Student: A phenylalanine on a helix stands out in this site, along with a proline on a neighbouring loop. The target is the UPF0102 protein EPN94_02180 from Nitrospirota: MRRMKLIGSKGEDLAAEFLKKKGYKIISRNYKTPIGEVDIIAEDKDTIVFVEVKTRSNNSFGYPFEAVGSRKQHKLKNLALFYMKQRKKDLAVRFDVLSIHISEDKKEIEHIMDAFEV

The starting binder is an antibody Fv, with its heavy chain (HC) and light chain (LC) each numbered sequentially: VH: QVQLVQSGAEVKKPGASVKVSCKASGYNFDINLVNWVRQAPGQGLEWMGWILPFLGITNYAQKVQGRVTMTADTSTSTAYMDLRSLRSDDTAVYYCARNNFPDSGGYEQLIDVWGQGTTVTVSS VL: DIVMTQTPLSLSVTPGQPASISCKSSQSLLDTNGDSDLYWYLQKPGQPPQLLIYEASKRHSGVPDRFSGSGSGTDFTLKISRVEAEDVGIYYCMQVFKEPYTFGQGTKVEIK

The two are predicted to dock like this:
């Protein structure tokens, strides 16, 4: 638990830096409400992007994208609706996944844009 | 001024149902959770669940799941708690209470304003 | 479920003297932002609960500064630096870290 939490925090920092380098504005990290949570909220031009970060630290091959389960997808959609209502704006939204593999001398990031349909 | 005004006291027999109302004013009802909390005579507080009015999303405490339905009417800013199959140990004062979420996008939950309470007596 | 344990369950205090109430949770209430999701309420006789302290140590608007909260993780304390007659009632801690939200048993504060 503690080791996985520490790896998750490190992966989230890498995700934020990756998105900044891509030209995204980071709006919020660890956005949590009673109806759901998301690792990063960012802005890509006029689109609000809800980003789920998945971090792996091992020698596992090629599963950067474990499908975001249907329960999590539903929570993220509701979270996006809550976010838009709170801000009183009808905003374009997108759901992305960043899969991050961390090893001793290697950091690999896969960005899956528009990872699931609303 | 933020207010939650609840419906009046109820006396029920075992096996009946009760529906308590909670009318909100003075804040954005649609986006703030309404919690329901009860207190049996001489006892502590017990959380029953919450509802997010504009989406109708609910979360119920396991102990009352299956017997409770929480609803909200955004056109009248009123939340409802319907408890079915009443038992004598459901005798309590039932409170509604809002979660207030700051507009700054913070994670703070402020369960700050409570209704006056509705006494429900279940007697055999 | 997270169990919240308050001590003492009853406290009799001379007016003007300090009071201290302990609340312990069965698991850590520390969230990812470093805040503890622990609240303190006062329920005066015949009234609904009123919020005193949120996030373990932050005073709610309008609450006198004689009330202070401290602690983190699992061990929390509410202190009243000088108890007044209007402070009589039952004090509850509440966690909102994990559903179901749970309360301590309550601490009844009386004036001698």
């Amino acid at each position: 638990m503690r080791r996985m939490k520490l790896i998750g925090s490190k992966g989230e920092d890498l995700a934020a830096e990756f998105l900044k380098k891509k030209g995204y504005k980071i709006i919020s990290r660890n956005y949590k409400t009673p109806i759901g949570e998301v690792d990063i909220i960012a802005e890509d031009k006029d689109t609000i992007v809800f980003v789920e970060v998945k971090t792996r630290s091992n020698n596992s091959f090629g599963y950067p994208f474990e499908a975001v389960g249907s329960r999590k997808q539903h929570k993220l959609k509701n979270l996006a609706l809550f976010y838009m209502k709170q801000r009183k704006k009808d905003l374009a939204v997108r759901f992305d996944v960043l899969s991050i593999h961390i090893s001793e001398d290697k950091k690999e990031i896969e960005h899956i844009m528009d990872a699931f349909e609303v | 001024q933020v207010q939650l005004v609840q419906s009046g006291a109820e006396v029920k027999k075992p096996g009946a149902s009760v529906k308590v109302s909670c009318k909100a004013s003075g804040y954005n009802f649609d986006i703030n959770l309404v919690n329901w909390v009860r207190q049996a005579p001489g006892q502590g507080l017990e959380w029953m669940g919450w509802i997010l009015p504009f989406l109708g999303i609910t979360n119920y405490a396991q102990k009352v799941q299956g017997r409770v339905t929480m609803t909200a009417d955004t056109s009248t800013s009123t939340a409802y708690m319907d408890l079915r199959s009443l038992r004598s140990d459901d005798t309590a004062v039932y409170y509604c209470a809002r979660n207030n979420f700051p507009d700054s996008g913070g994670y703070e939950q402020l369960i700050d304003v409570w209704g006056q309470g509705t006494t429900v007596t279940v007697s055999s | 479920d997270i169990v919240m344990t308050q001590t003492p369950l009853s406290l009799s205090v001379t007016p003007g003297q300090p009071a201290s109430i302990s609340c312990k949770s069965s698991q850590s209430l520390l969230d990812t932002n470093g805040d503890s999701d622990l609240y303190w309420y006062l329920q005066k006789p015949g009234q609904p609960p009123q919020l005193l302290i949120y996030e373990a140590s932050k005073r709610h608007s309008g609450v006198p500064d004689r009330f202070s909260g401290s602690g983190s993780g699992t061990d929390f304390t509410l202190k009243i630096s000088r108890v007044e007659a209007e402070d009589v009632g039952i004090y509850y801690c509440m966690q909102v870290f994990k559903e179901p939200y749970t309360f301590g048993q309550g601490t009844k504060v009386e004036i001698k």

How do they meet?

Tutor: All structures and outcomes here come from computation, not experiment. Those residues are target Phe82 and Pro34, and HC Phe101 touches both. HC Leu33, Trp50 and Gln109 also surround the proline. CDR-H2 covers target Ile35 and the helix from Asn78 to Lys85, while HC Asp30 forms a salt bridge with that lysine.

Student: What does HC D103N do?

Tutor: It ranks higher and becomes the baseline. Aspartate and asparagine both only graze target Gln86 from this CDR-H3 position. Removing a negative charge may help, but the contacts don't explain the gain.

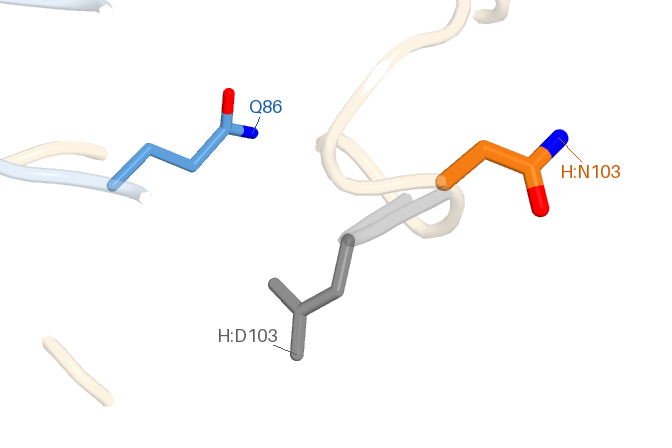
HC D103N beside target Gln86, with the old side chain gray, the new one orange and the target blue. These views use one predicted model apiece and draw its polar contacts as dashes; some don't hold up in repeat predictions, and the text doesn't count them.

Student: And HC L52F/F54A/N103D?

Tutor: That is a predicted loss, so the baseline stays. In CDR-H2, Phe52 keeps leucine's contacts with target Ile35 and Phe82, but Ala54 gives up target Leu81 and Phe82, retaining only Lys85. The HC Asp30 salt bridge disappears, and the restored Asp103 has no stable contact. Less coverage of the helix is a plausible cause, though the mutations are not separated here.

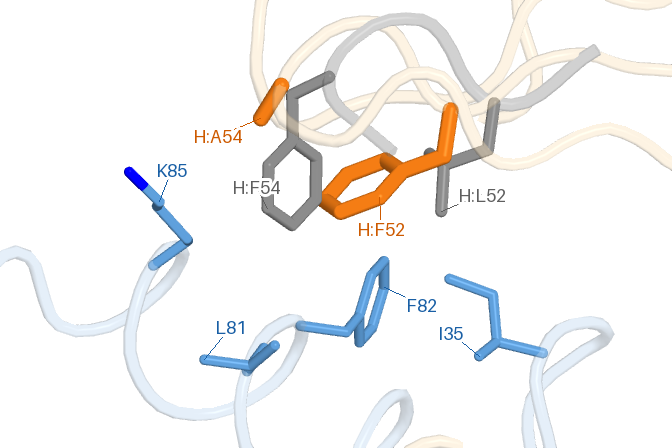
HC L52F/F54A with target Ile35, Leu81, Phe82 and Lys85.

Student: How does HC F101L fare?

Tutor: It is predicted to be harmless, but isn't adopted. Leucine rests against target Pro34 and Phe82 as the ring does, suggesting that a nonaromatic hydrophobe suffices. Elsewhere, HC Pro102 gains a backbone hydrogen bond to target Gln86, while HC Phe54 leaves target Leu81.

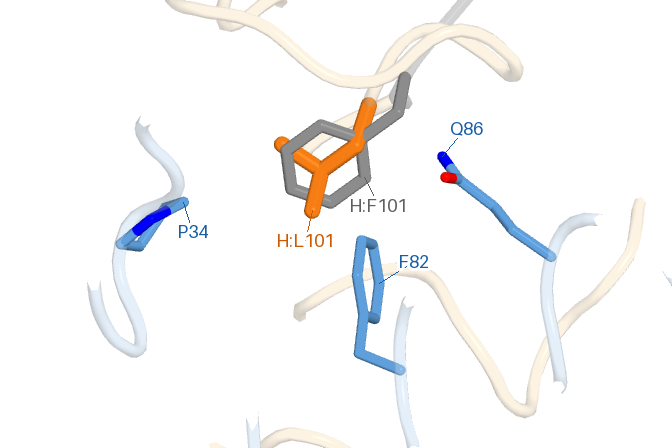
HC F101L with target Pro34, Phe82 and Gln86.

Student: What about HC L52I?

Tutor: It ranks far lower and is dropped. Leucine spans target Ile35 and Phe82, whereas with isoleucine the antibody cannot be placed reliably. The two are equal in size, but isoleucine branches nearer the backbone, so shape probably matters here.

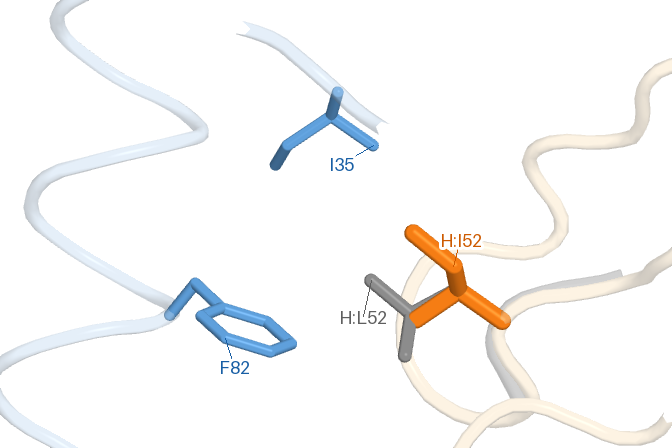
HC L52I with target Ile35 and Phe82.

Student: What happens with HC G105D?

Tutor: It comes out about level, so glycine stays. Where glycine makes no lasting contact, aspartate lies against target Tyr31 and adds a backbone hydrogen bond to it. Those new contacts bring no evident advantage.

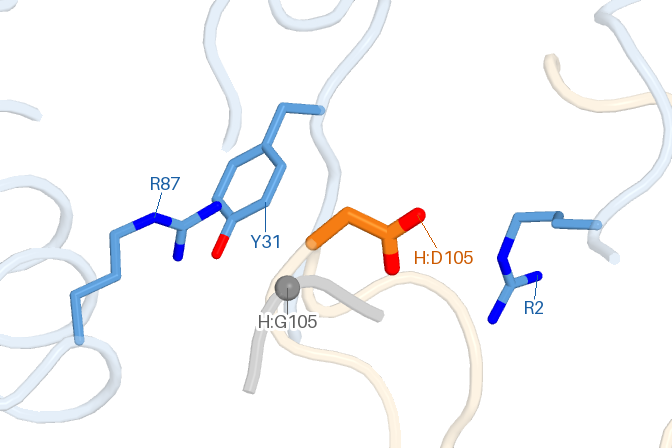
HC G105D with target Arg2, Tyr31 and Arg87.

Student: And HC L33H/F101Y/G105P?

Tutor: A large predicted loss, and none is kept. In the baseline, HC Leu33 and Phe101 both meet target Pro34; the variant has no dependable pose. More polar groups may suit that nonpolar ring poorly, or proline may restrict CDR-H3, but no single mutation can be blamed.

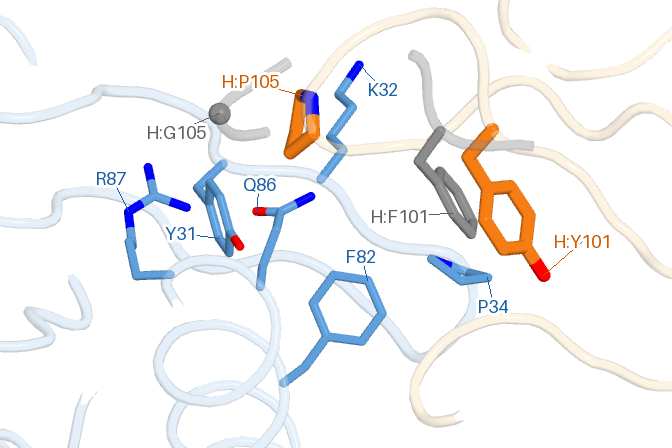
HC F101Y/G105P with target residues including Tyr31, Pro34 and Phe82.

Student: How about HC F101L/N103I/Y107F?

Tutor: It ranks about the same, leaving the baseline unchanged. HC Leu101 again covers target Pro34 and Phe82, and the HC Pro102 backbone again bonds to target Gln86, which Ile103, like asparagine, only brushes. HC Phe107 keeps tyrosine's contact with target Lys32 and adds Pro34. The tyrosine hydroxyl seems dispensable in this combination.

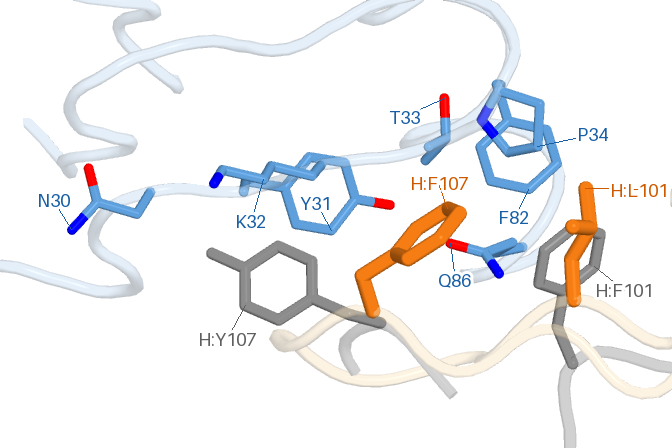
HC F101L/Y107F with target residues including Lys32, Pro34 and Phe82.

Student: What comes of HC L33I/F54K/L55G?

Tutor: It comes out far behind in the prediction and is discarded. The original residues meet target Pro34, the Leu81, Phe82 and Lys85 patch, and Asn78, respectively. No trustworthy pose remains. Placing lysine near target Lys85 could be unfavorable, as could reshaping or removing the leucine side chains.

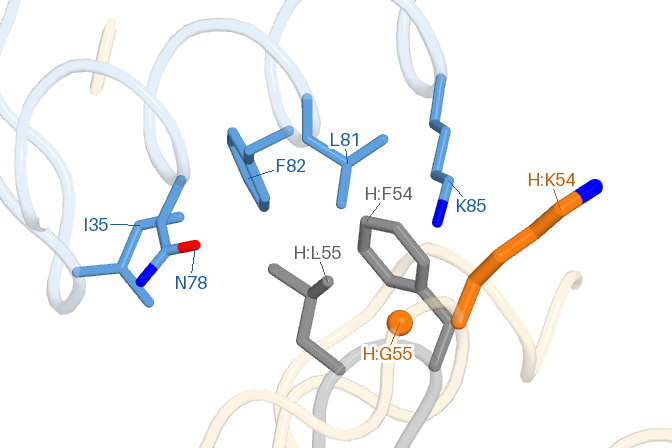
HC F54K/L55G with target Ile35, Asn78, Leu81, Phe82 and Lys85.

Student: And HC I31V/N103D/Q109Y?

Tutor: It ranks lower, so the baseline holds. It shortens HC Ile31, which leans on target Lys85 and Gln86, returns a charge near Gln86, and puts a bulky ring where HC Gln109 meets target Pro34. The resulting pose is too uncertain to show which matters.

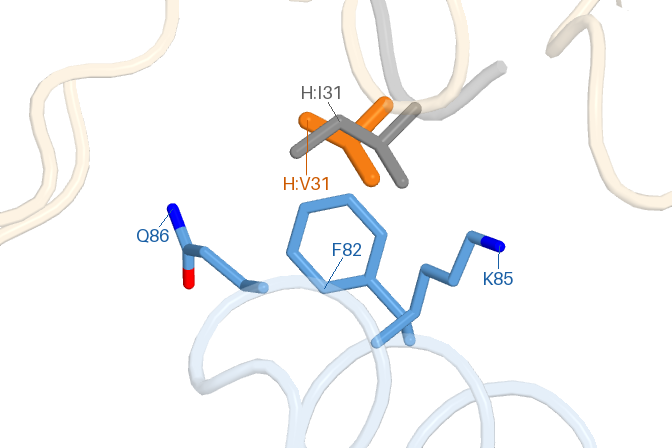
HC I31V with target Phe82, Lys85 and Gln86.

Student: What does HC L55G do alone?

Tutor: It is predicted to be very harmful, and leucine stays. Leucine sits against target Asn78, while the glycine variant finds no convincing placement. Lost packing or a looser CDR-H2 could be responsible. This mutation might suffice to explain the L33I/F54K/L55G result, though that doesn't clear its companions.

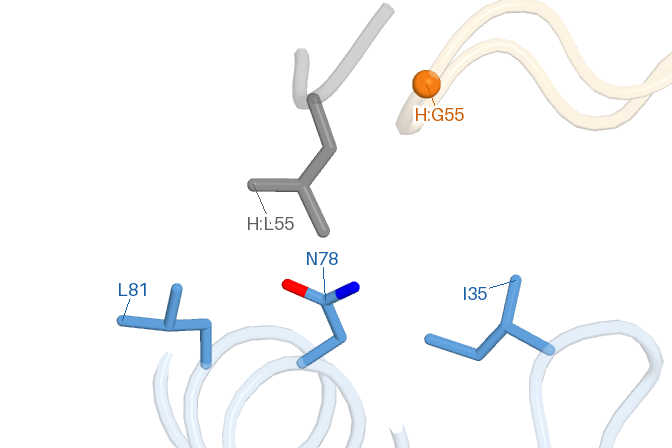
HC L55G with target Ile35, Asn78 and Leu81.

Student: What about HC D30E/N99L with LC D37Y?

Tutor: This comes out ahead in the prediction, and all three enter the baseline. HC Glu30 keeps the salt bridge to target Lys85 with a longer side chain. HC Leu99 lightly touches target Pro34, where asparagine has no regular contact, and neither residue at LC 37 engages the target consistently. HC Gln109 gains a hydrogen bond to the backbone of target Lys32, while HC Tyr107 stops resting on that residue. Longer reach or extra nonpolar surface may help, but the credit belongs to the set.

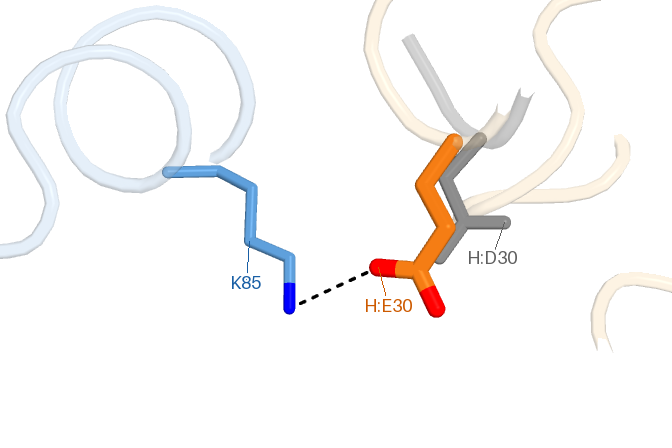
HC D30E with target Lys85.

Student: How does HC F54G compare?

Tutor: It is a predicted loss and isn't retained. The ring covers target Phe82 and Lys85, whereas glycine scarcely reaches Lys85. HC Leu55 picks up contacts with both, apparently without making up for the ring.

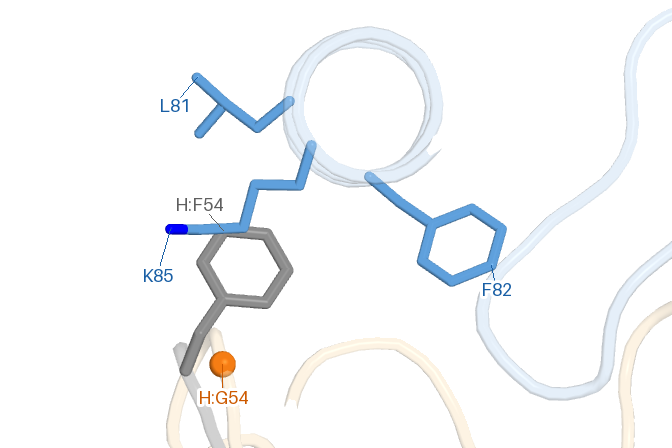
HC F54G with target Leu81, Phe82 and Lys85.

Student: And HC Q109E?

Tutor: It ranks far lower, so glutamine remains. Glutamine lies against target Pro34 and hydrogen-bonds to the Lys32 backbone; glutamate yields no reliable complex. Although similar in shape, a carboxylate cannot donate a hydrogen bond and is costly to bury, which may explain the drop.

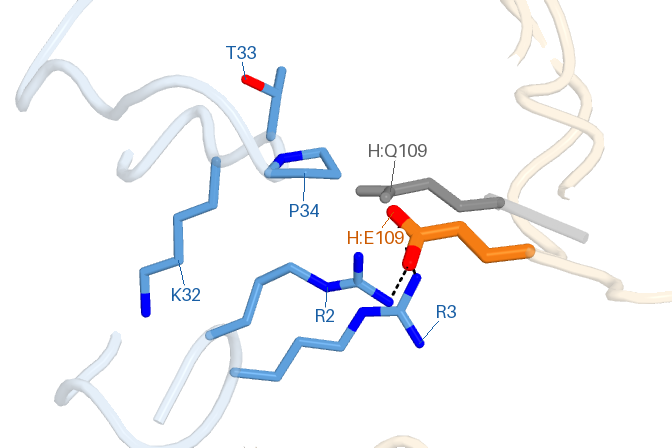
HC Q109E with target residues including Lys32, Thr33 and Pro34.

Student: What does LC T32S change?

Tutor: It is predicted to be neutral and isn't carried forward. Threonine in CDR-L1 skims target Asn30, and serine hydrogen-bonds to it. Such a bond may do little more than replace one with water.

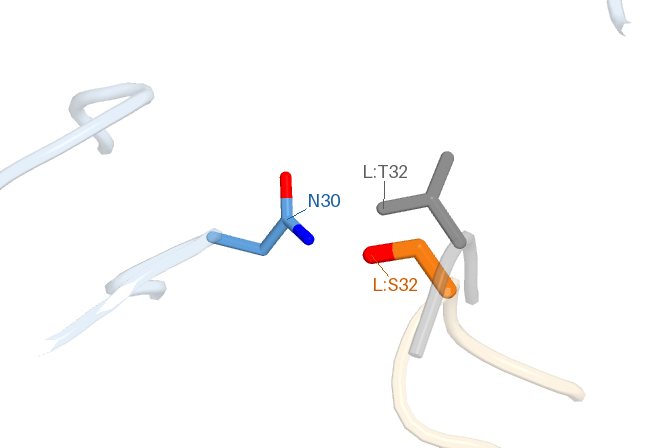
LC T32S with target Asn30.

Student: How about HC P102Q?

Tutor: A predicted gain, and the new baseline. Neither residue holds a steady contact with the target, but the pose shifts. HC Glu30 now also packs against target Lys85, HC Ile31 trades target Gln86 for Phe82, and HC Ile57 reaches target Ile35. HC Trp50 leaves target Pro34, and HC Tyr107 loses a hydrogen bond to the backbone of target Arg29. The benefit looks indirect, perhaps from freeing CDR-H3 of proline's constraint.

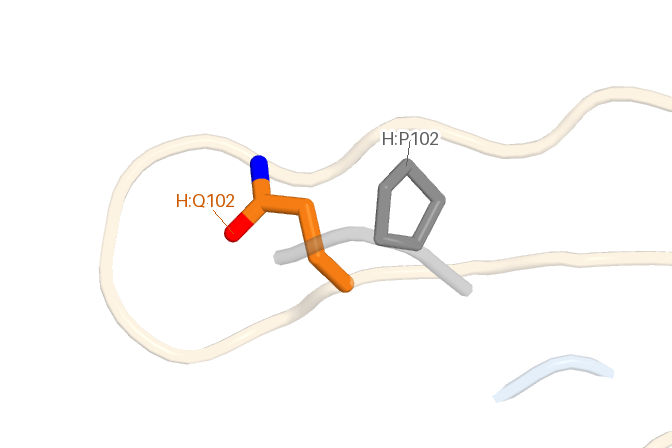
HC P102Q, with the old binder laid onto the new pose and no target residue near enough to draw.

Student: And HC I31Y?

Tutor: It falls far behind in the prediction and is set aside. Tyrosine keeps target Phe82 but exchanges Lys85 for Gln86. HC Glu30 loses its packing and salt bridge with Lys85, and HC Phe54 loses target Leu81, although HC Leu55 gains Phe82. The larger ring seems to disturb the fit along the helix.

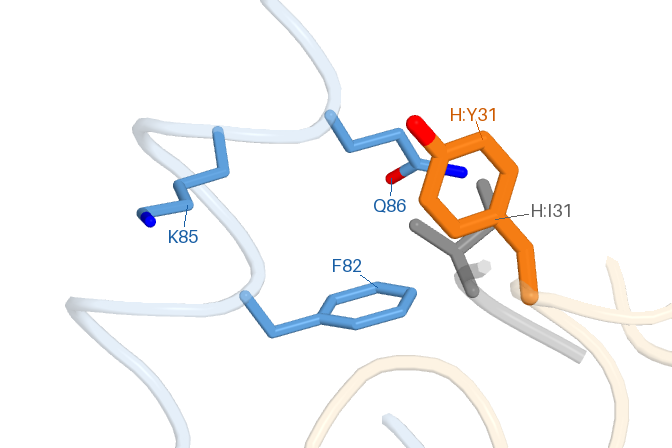
HC I31Y with target Phe82, Lys85 and Gln86.

Student: What happens with HC Y107V?

Tutor: That is a large predicted loss, so tyrosine stays. Tyrosine lies along target Lys32 and Thr33, while valine meets Tyr31 instead. HC Asn103 loses its hydrogen bond to the Lys32 backbone, and HC Ile31 and Ile57 lose target Phe82 and Ile35, respectively. HC Trp50 and Gln109 gain contact with target Pro34. Since phenylalanine is tolerated in an earlier combination, the broad ring is probably what counts.

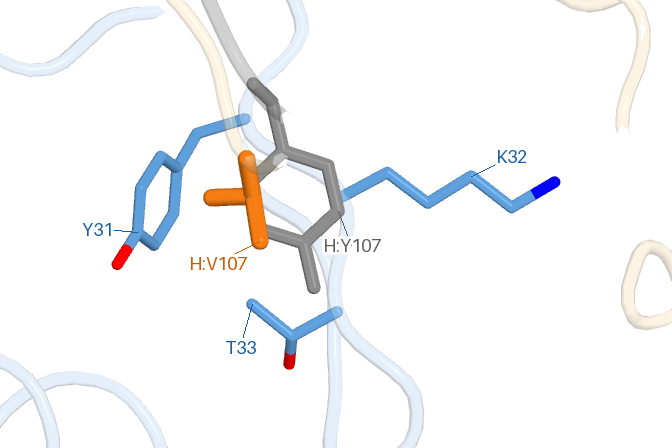
HC Y107V with target Tyr31, Lys32 and Thr33, the old binder laid onto the new pose.

Student: Which design is best overall?

Tutor: The one carrying HC D30E/N99L/P102Q/D103N and LC D37Y. It ranks far higher than the start, with moderate confidence in its predicted interface: VH: QVQLVQSGAEVKKPGASVKVSCKASGYNFEINLVNWVRQAPGQGLEWMGWILPFLGITNYAQKVQGRVTMTADTSTSTAYMDLRSLRSDDTAVYYCARLNFQNSGGYEQLIDVWGQGTTVTVSS VL: DIVMTQTPLSLSVTPGQPASISCKSSQSLLDTNGDSYLYWYLQKPGQPPQLLIYEASKRHSGVPDRFSGSGSGTDFTLKISRVEAEDVGIYYCMQVFKEPYTFGQGTKVEIK

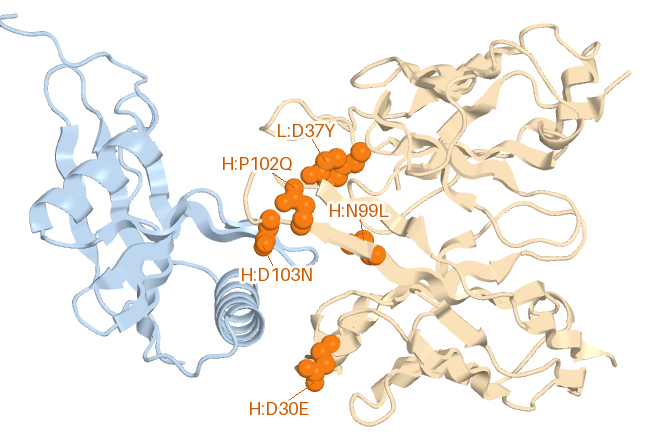
The final complex, with the target pale blue, the binder pale orange and side chains that differ from the start as orange spheres.

Student: So what does this target want from a binder?

Tutor: The predictions favor hydrophobic cover over target Pro34, Ile35, Leu81 and Phe82. HC Leu33, Leu99 and Phe101 surround the proline, with leucine also acceptable at 101. HC Trp50, Leu52 and Ile57 meet Ile35, while HC Ile31, Phe54 and Leu55 line the helix.

Around that core, the favored design pairs an acid at HC 30 with target Lys85, and LC Asp31 with target Lys32. It has an aromatic ring at HC 107, neutral glutamines at HC 102 and 109, and HC Asn103 bonding to target Gln86 and the Lys32 backbone.

The predictions argue against stripping the side chain from HC 54 or 55, and against isoleucine at HC 52, a bulky tyrosine at HC 31, a small valine at HC 107 or a negative charge at HC 109.